Designing a minibinder for alkyl hydroperoxide reductase E

How can a small helical protein cover exposed aromatic rings while also satisfying the hydroxyls, backbone groups and charges beside them? That is the chemical problem posed by this site on bacterial alkyl hydroperoxide reductase E. All structures and binding outcomes here are computed, not measured.

Target sequence: MVKVGDKAPDFVLKGHDDKEYKLSDYKGKNVVLVFYPLDFSPVCTNEHACFVDALKTFEGLNAQIFGISVDSTWTHKAFAEKMNISYPLLADFHPKGEVGKKYGVYLEDKGIHNRVTIIVDKEGIVRYVEEHGIPNVPDVNKIAKVLEELK

Starting binder: DRDEEYRRMFRIMLEFLMRYLEKHRDNPRVDKAMAFIRRLFRILDENPDLTEEEVRRLKFRLRAMLEKI

The predicted pose of the binder on its target:
């Protein structure tokens, strides 16, 4: 798994809005990578509700949020509509979990990502890694505090 | 009941996904995916005791179908 101080592995993934998102294009902003198991699972639903509630705070901190799962853009579109998610949900879809493997968060035996929050700073360096595990919702206030320190 | 919560969330997923696919009905690959989703609704109706793991396997079969669109 990536660790604090690592150069964040670059990627290009399609979001639920059908746009491509390249991590290295976001140098100059702090980026929150929200790796999660699957759209429409109960814990993932609670997790994204918390991020939706906190979105204005993260925007005020000049941070970009990406949700990343192995789901297709079709399923991401449905999930974003259900949850009123406006930040991009990225499809680590084909090859399945390739980005999750680079970050060390893909669970080979389950075929899904573990629940892991990673913050990449303005220079593309990993500054925060928290492995929550599948059943545990992240603390968005803790994430916001980390972003404030990186501002 | 955790398994029931997973079955319920999967049904909601299928409902929302069907709405997006309806917008592209003239694509024959979309029609195949929609037919498969109708089969998945029947499987859910006929098997009220599916486990979380069985639901996840059905999600992965649907994922493979969606890849072809």
């Amino acid at each position: 798994m990536v660790k604090v101080g690592d150069k964040a592995p670059d990627f290009v993934l399609k979001g639920h809005d059908d746009k491509e998102y390249k991590l290295s294009d976001y140098k100059g902003k702090n980026v929150v990578l929200v790796f999660y198991p699957l759209d429409f699972s109960p814990v993932c639903t609670n997790e994204h509700a918390c991020f939706v509630d906190a979105l204005k705070t993260f925007e005020g901190l000049n941070a970009q949020i990406f949700g990343i799962s192995v789901d297709s853009t079709w399923t991401h579109k449905a999930f974003a509509e259900k949850m009123n998610i406006s930040y991009p949900l990225l499809a680590d879809f084909h090859p399945k979990g390739e980005v999750g493997k680079k970050y060390g968060v893909y669970l080979e035996d389950k075929g899904i990502h573990n629940r892991v929050t990673i913050i990449v700073d303005k220079e593309g360096i990993v500054r925060y890694v928290e492995e929550h595990g599948i059943p545990n919702v992240p603390d968005v206030n803790k994430i916001a505090k980390v972003l404030e320190e990186l501002k | 009941d955790r398994d029931e919560e997973y079955r319920r969330m999967f049904r909601i997923m299928l409902e929302f996904l069907m709405r997006y696919l309806e917008k592209h009905r003239d694509n024959p690959r979309v029609d195949k995916a929609m037919a498969f989703i109708r089969r998945l609704f029947r499987i859910l109706d006929e098997n009220p005791d599916l486990t979380e793991e069985e639901v996840r396997r059905l999600k992965f079969r649907l994922r493979a179908m969606l890849e072809k669109i």

Each candidate is compared with the reference, the best design so far, which is initially the starting binder. Changes are always in the binder, and target residues are identified as such.

1. Problem: Is this binder improved by Y20->L? Solution: It appears not; predicted binding worsens greatly. Y20, on helix 1, rests against target W74, K77, A78 and E81 and hydrogen-bonds to that glutamate. Leucine cannot make this bond, which may matter here, but the candidate has no reliable bound structure in which to check.

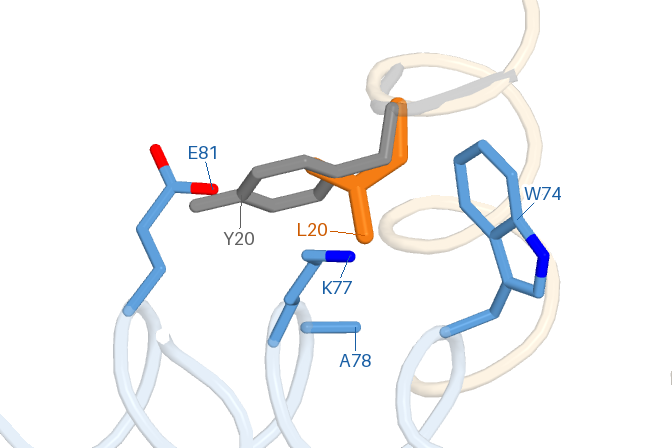
Y20->L overlaid on the earlier pose near target W74, K77, A78 and E81, with the old side chain gray, the new one orange and target residues blue. Here and below, any dashes link polar atoms that lie close in one sampled model; the discussion ignores those that don't recur across predictions.

2. Problem: Is the M13->T + F16->Q + K59->V candidate an improvement over the reference? Solution: No, it is predicted to be a large step backward. In the reference, M13 meets target F40 and T75, F16 covers target A78, E81 and K82, and K59 hydrogen-bonds to the backbone of target D39. The candidate cannot be placed confidently. Lost nonpolar surface and the lost bond are both plausible causes.

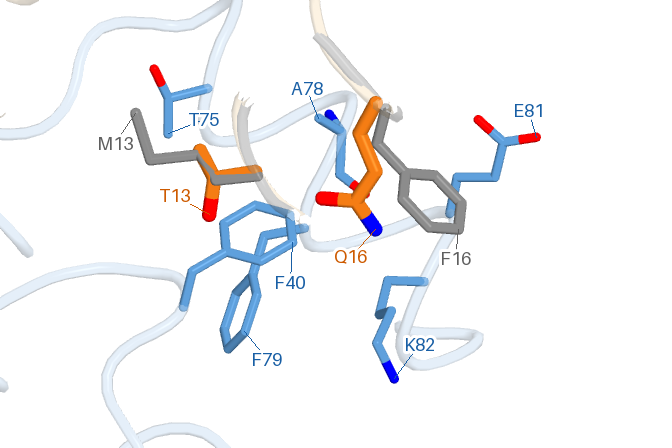
F16->Q + M13->T overlaid on the earlier pose near target F40, T75, A78, E81 and K82.

3. Problem: Is binding worse or better with M13->F? Solution: Far worse, by prediction. Methionine fits against target F40 and T75, whereas phenylalanine yields no dependable binding arrangement. Both are hydrophobic, so the position probably needs a slender, flexible chain.

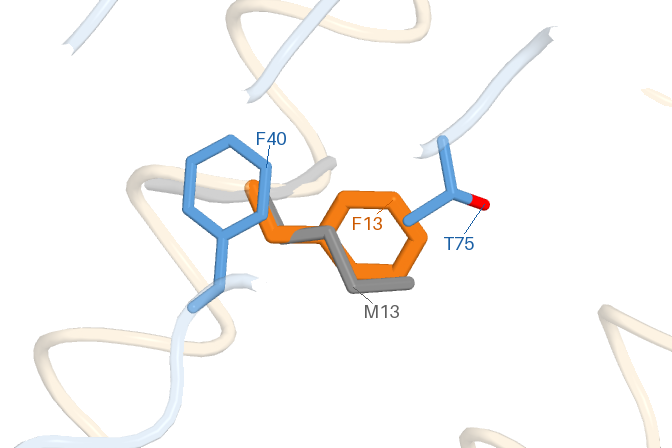
M13->F beside target F40 and T75.

4. Problem: Does H24->A improve this binder? Solution: It appears not; computed binding falls sharply. H24 leans on target W74, and with alanine no convincing complex emerges. A methyl group is presumably too short to replace the ring against the tryptophan.

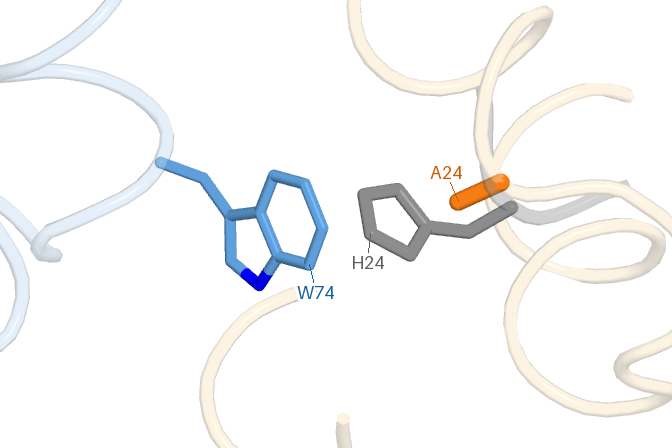
H24->A overlaid on the earlier pose beside target W74.

5. Problem: Is the E67->N candidate an advance on the reference? Solution: No, the prediction is a major setback. E67, on helix 3, touches target F93 and hydrogen-bonds to target H94. The shorter, neutral asparagine may fail to reach them, though its placement is too uncertain to tell.

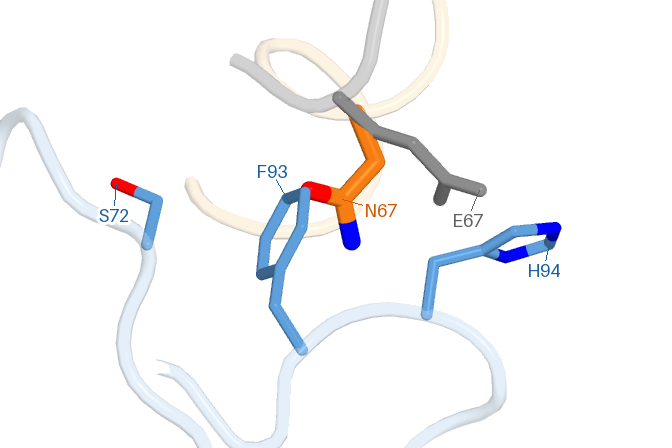
E67->N overlaid on the earlier pose near target S72, F93 and H94.

6. Problem: Is binding worse or better with I69->H? Solution: Worse, as modelled. The binder's last residue, I69, helps cover target W74. With histidine the binder sits differently, and the new side chain only grazes target T57. A nonpolar end may help hold the original orientation.

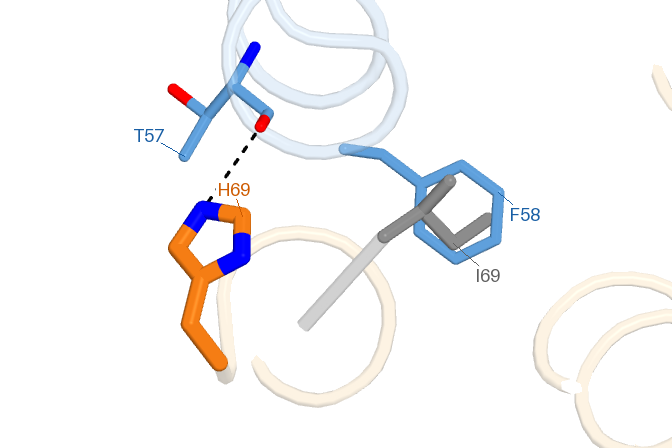
I69->H near target T57 and F58, with the old binder overlaid on the new pose.

7. Problem: Is this binder improved by F16->K + Y20->Q + L66->F? Solution: It appears not; expected binding is much weaker. F16 and Y20 lie along the target helix spanning W74 to K82, and L66 meets target W74. The candidate has no trustworthy placement, so the added polarity on helix 1 cannot be separated from the added bulk on helix 3.

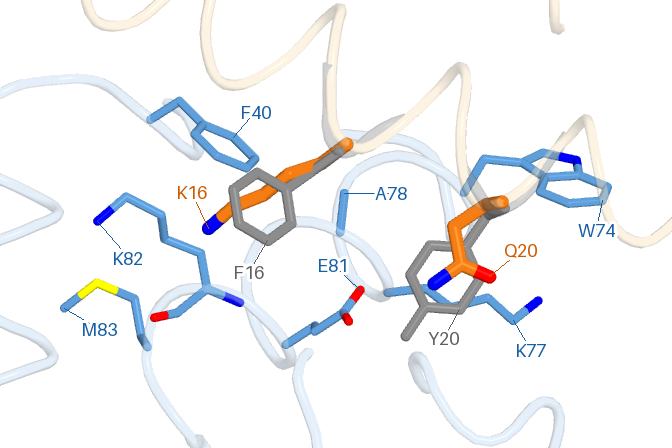
F16->K + Y20->Q overlaid on the earlier pose near target W74, K77, A78, E81 and K82.

8. Problem: Is the R63->N candidate an improvement over the reference? Solution: Yes, a predicted improvement. R63 hydrogen-bonds to the backbone of target V70 and F93, but brings its positive charge close to target K96. Asparagine settles against target D71, S72 and F93, bonding to target S72 and T75. Relief of repulsion and a better polar fit probably both help. This candidate becomes the reference.

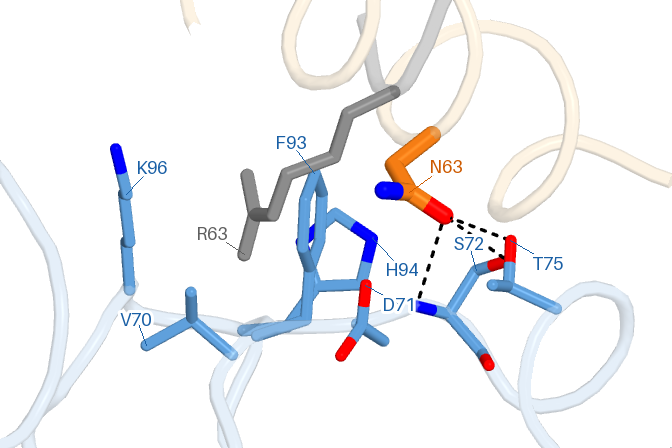
R63->N among target V70, D71, S72, T75, F93 and K96.

9. Problem: With N63 in place, is binding worse or better with Y20->L? Solution: Far better, by prediction. In this reference, Y20 touches target W74, K77 and E81 but no longer hydrogen-bonds to the glutamate. Leucine keeps the contacts with target W74 and K77, so it may supply the useful nonpolar surface with no bond left to sacrifice. The contrast with candidate 1 shows that a change's value depends on the rest of the design. L20 is carried forward.

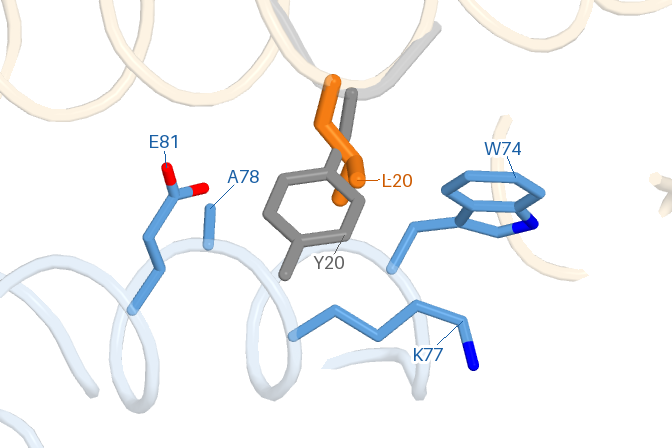
Y20->L beside target W74, K77, A78 and E81.

10. Problem: Is this binder improved by R56->I? Solution: It appears not; computed binding hardly moves. R56 contacts target L38 and I112 and bonds to the backbone of target K110, near that lysine's like charge. Isoleucine keeps only target L38. Lost contacts and relieved repulsion may cancel, and R56 stays.

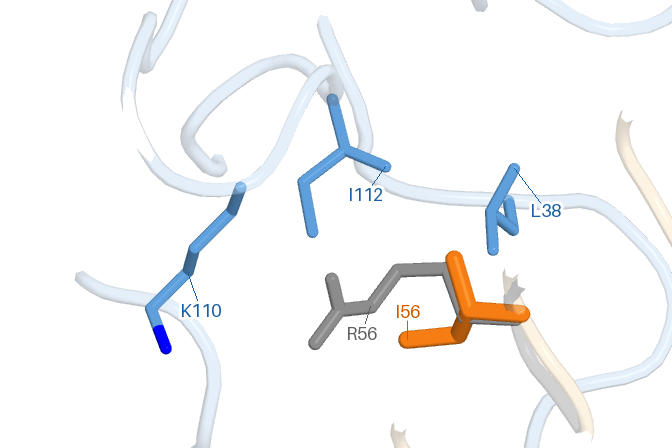
R56->I beside target L38, K110 and I112.

11. Problem: Does M13->T + L20->N + H24->F improve on the reference? Solution: No, it is modelled as a long step backward. T13 keeps target F40 but loses target T75. N20 trades contact with target W74 and K77 for a hydrogen bond to target E81, while F24 still meets the tryptophan. K59 also loses its bond to the backbone of target F40. Reduced nonpolar coverage is a likely cause, though no change is isolated.

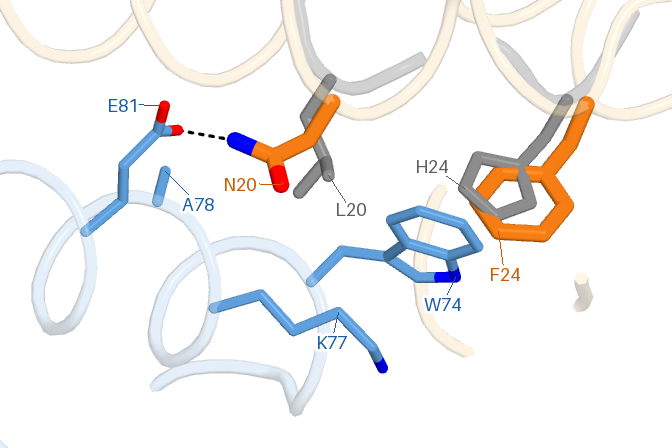
L20->N + H24->F beside target W74, K77, A78 and E81.

12. Problem: Is binding worse or better with L20->Y + F60->D + E67->Q? Solution: Much worse, as computed. D60 replaces phenylalanine's contact with target F93 and K96 by a salt bridge to that lysine. Q67 loses glutamate's hydrogen bonds to target T73 and H94. Y20 touches more of the target helix than leucine does, yet it undoes the favorable change of candidate 9, which could explain much of the decline.

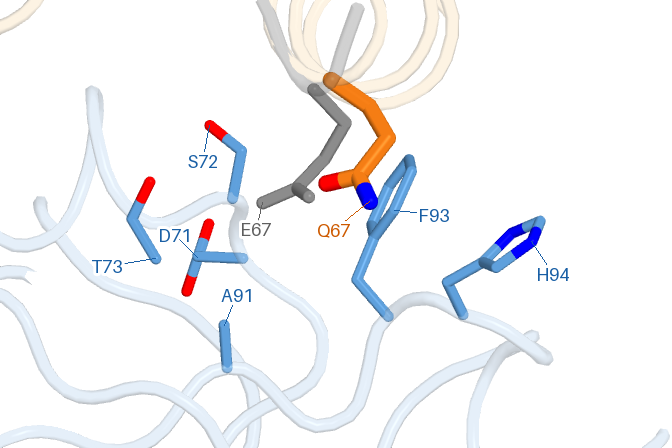
E67->Q near target S72, T73, F93 and H94.

13. Problem: Is this binder improved by R8->E + F16->V + E67->Q? Solution: It appears not; predicted binding is about the same. Position 8 makes no lasting contact in either form. V16 touches target A78 in place of target F40, E81 and K82, and Q67 keeps only target F93. Unless the effects offset each other, this reference can spare both the F16 ring and the E67 hydrogen bonds. None of these changes is kept.

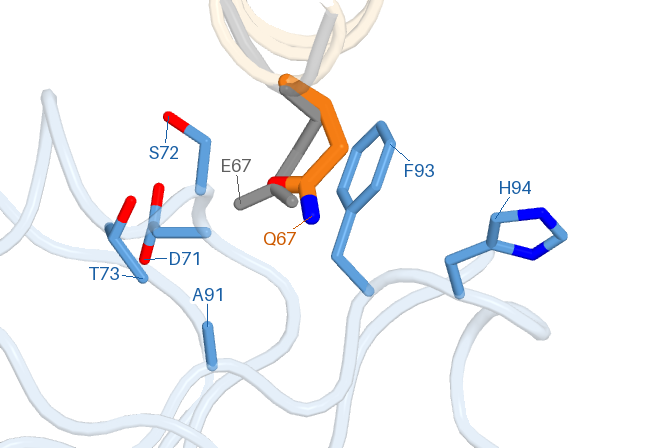
E67->Q beside target S72, T73, F93 and H94.

14. Problem: Is the Y6->E + F16->T + D31->R candidate an advance on the reference? Solution: Yes, it is expected to bind better. E6 lies against target S41 and P42 as tyrosine does. T16 exchanges the ring's broader contacts for target A78, and position 31, on helix 2, has no steady contact before or after. These contacts do not explain the gain or single out a change. All three enter the reference.

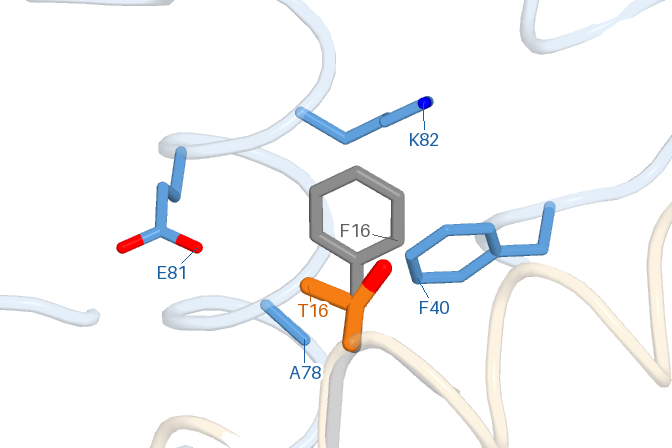
F16->T beside target F40, A78, E81 and K82.

15. Problem: Is binding worse or better with E6->D + L17->F + R19->F? Solution: Far worse, in the prediction. D6 loses target S41, F17 adds target T75 to leucine's contacts with target W74 and A78, and F19 gives up a salt bridge to target E81. Meanwhile L20 parts from target K77, and H24 from target W74. The ring at 17 may push helix 1 out of place, and the lost salt bridge may add to the cost.

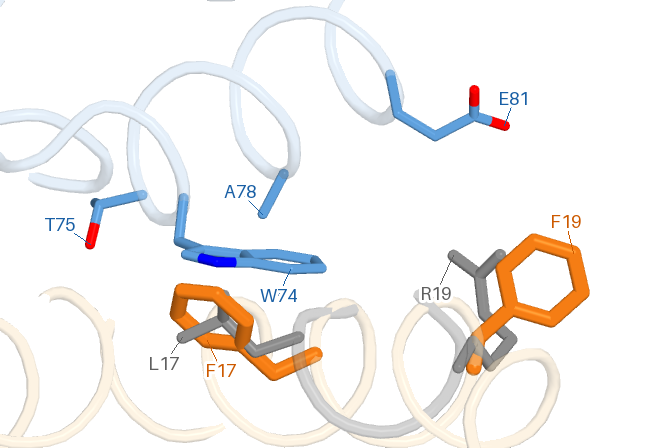
L17->F + R19->F beside target W74, T75, A78 and E81.

16. Problem: Does N63->H improve this binder? Solution: It appears not; modelled binding is essentially unchanged. N63 hydrogen-bonds to target D71, S72 and T75. Histidine keeps the bond to target D71 and adds contact with target F93, while F60 shifts toward target L38, G111 and I112. The new packing may compensate for the lost bonds. N63 stays.

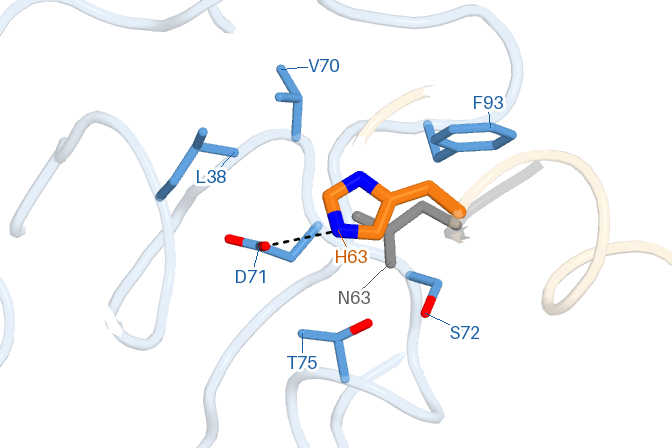
N63->H among target D71, S72, T75 and F93.

17. Problem: Is the E5->D + N63->E + L66->A candidate an improvement over the reference? Solution: No, it is a large predicted setback. The shortened D5 scarcely reaches target P42, and A66 loses leucine's contact with target W74. E63 still bonds to target S72 and T75 but puts a negative charge beside target D71. Repulsion and lost coverage could each contribute.

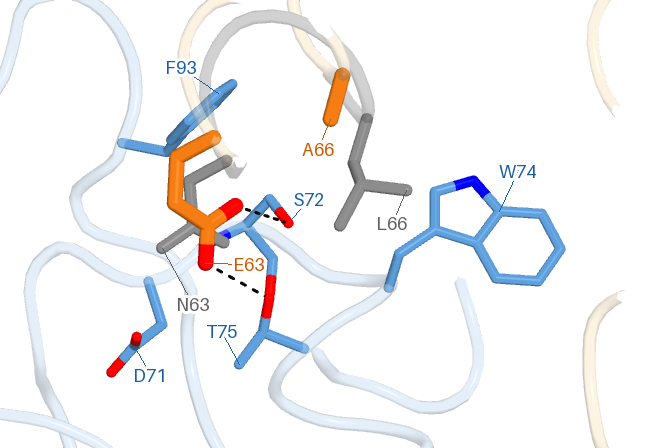
N63->E + L66->A near target D71, S72, W74 and T75.

18. Problem: Is binding worse or better with E6->W + M13->G + L17->W? Solution: Worse, as computed. W6 adds contact with target L38, while G13 all but abandons methionine's place against target F40 and T75. W17 takes up those partners and hydrogen-bonds to the threonine, but leaves target W74 and A78. It may fill one gap at the price of opening another, and glycine may also destabilize the helix.

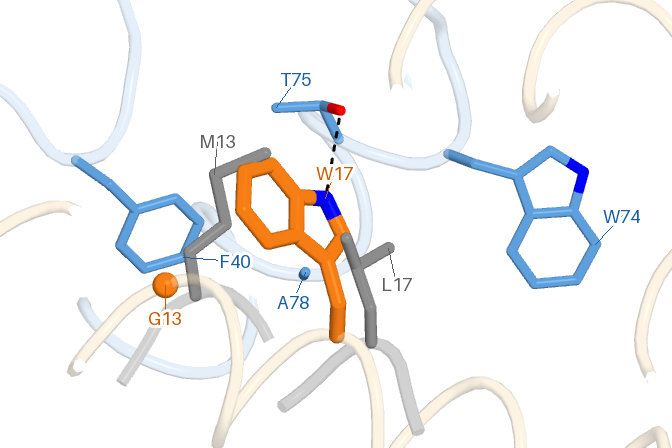
L17->W + M13->G beside target F40, W74, T75 and A78.

The best design of the series is candidate 14, which carries Y6->E + F16->T + Y20->L + D31->R + R63->N and is predicted to bind far better than the start.

Final binder: DRDEEERRMFRIMLETLMRLLEKHRDNPRVRKAMAFIRRLFRILDENPDLTEEEVRRLKFRLNAMLEKI

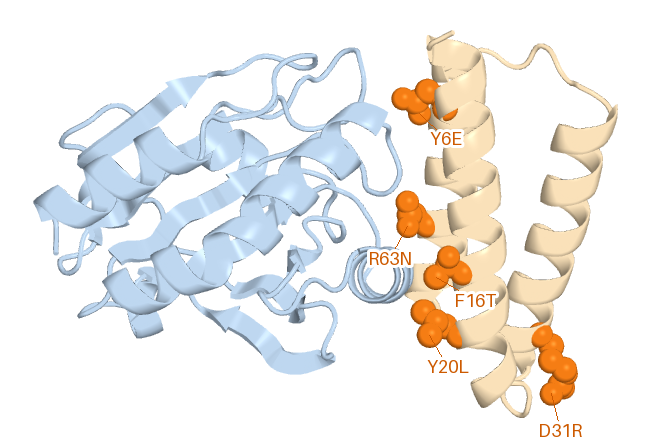
The final complex, with the target pale blue, the binder pale orange and the side chains that differ from the start as orange spheres.

What, then, does this target want? The predictions favor well-fitted, mostly nonpolar cover for its aromatic rings. Binder M9, I12 and M13 surround target F40, and binder L17, L21, H24, L66 and I69 surround target W74. Single changes support keeping methionine at 13, histidine at 24 and isoleucine at 69. Toward target D71, S72 and T75, they favor a neutral hydrogen-bonding residue at binder position 63, either asparagine or histidine. With N63 present, leucine is strongly preferred to tyrosine at 20.

Binder positions 16 and 56 appear more forgiving, and 67 seems to tolerate glutamine in a later design although asparagine fares badly in the starting one. The predictions argue against arginine at 63 and phenylalanine at 13. Less certainly, since the evidence comes from combined changes, they also disfavor a negative charge at 63, large rings at 17, small residues at 13 or 66, and loss of the salt bridge between binder R19 and target E81.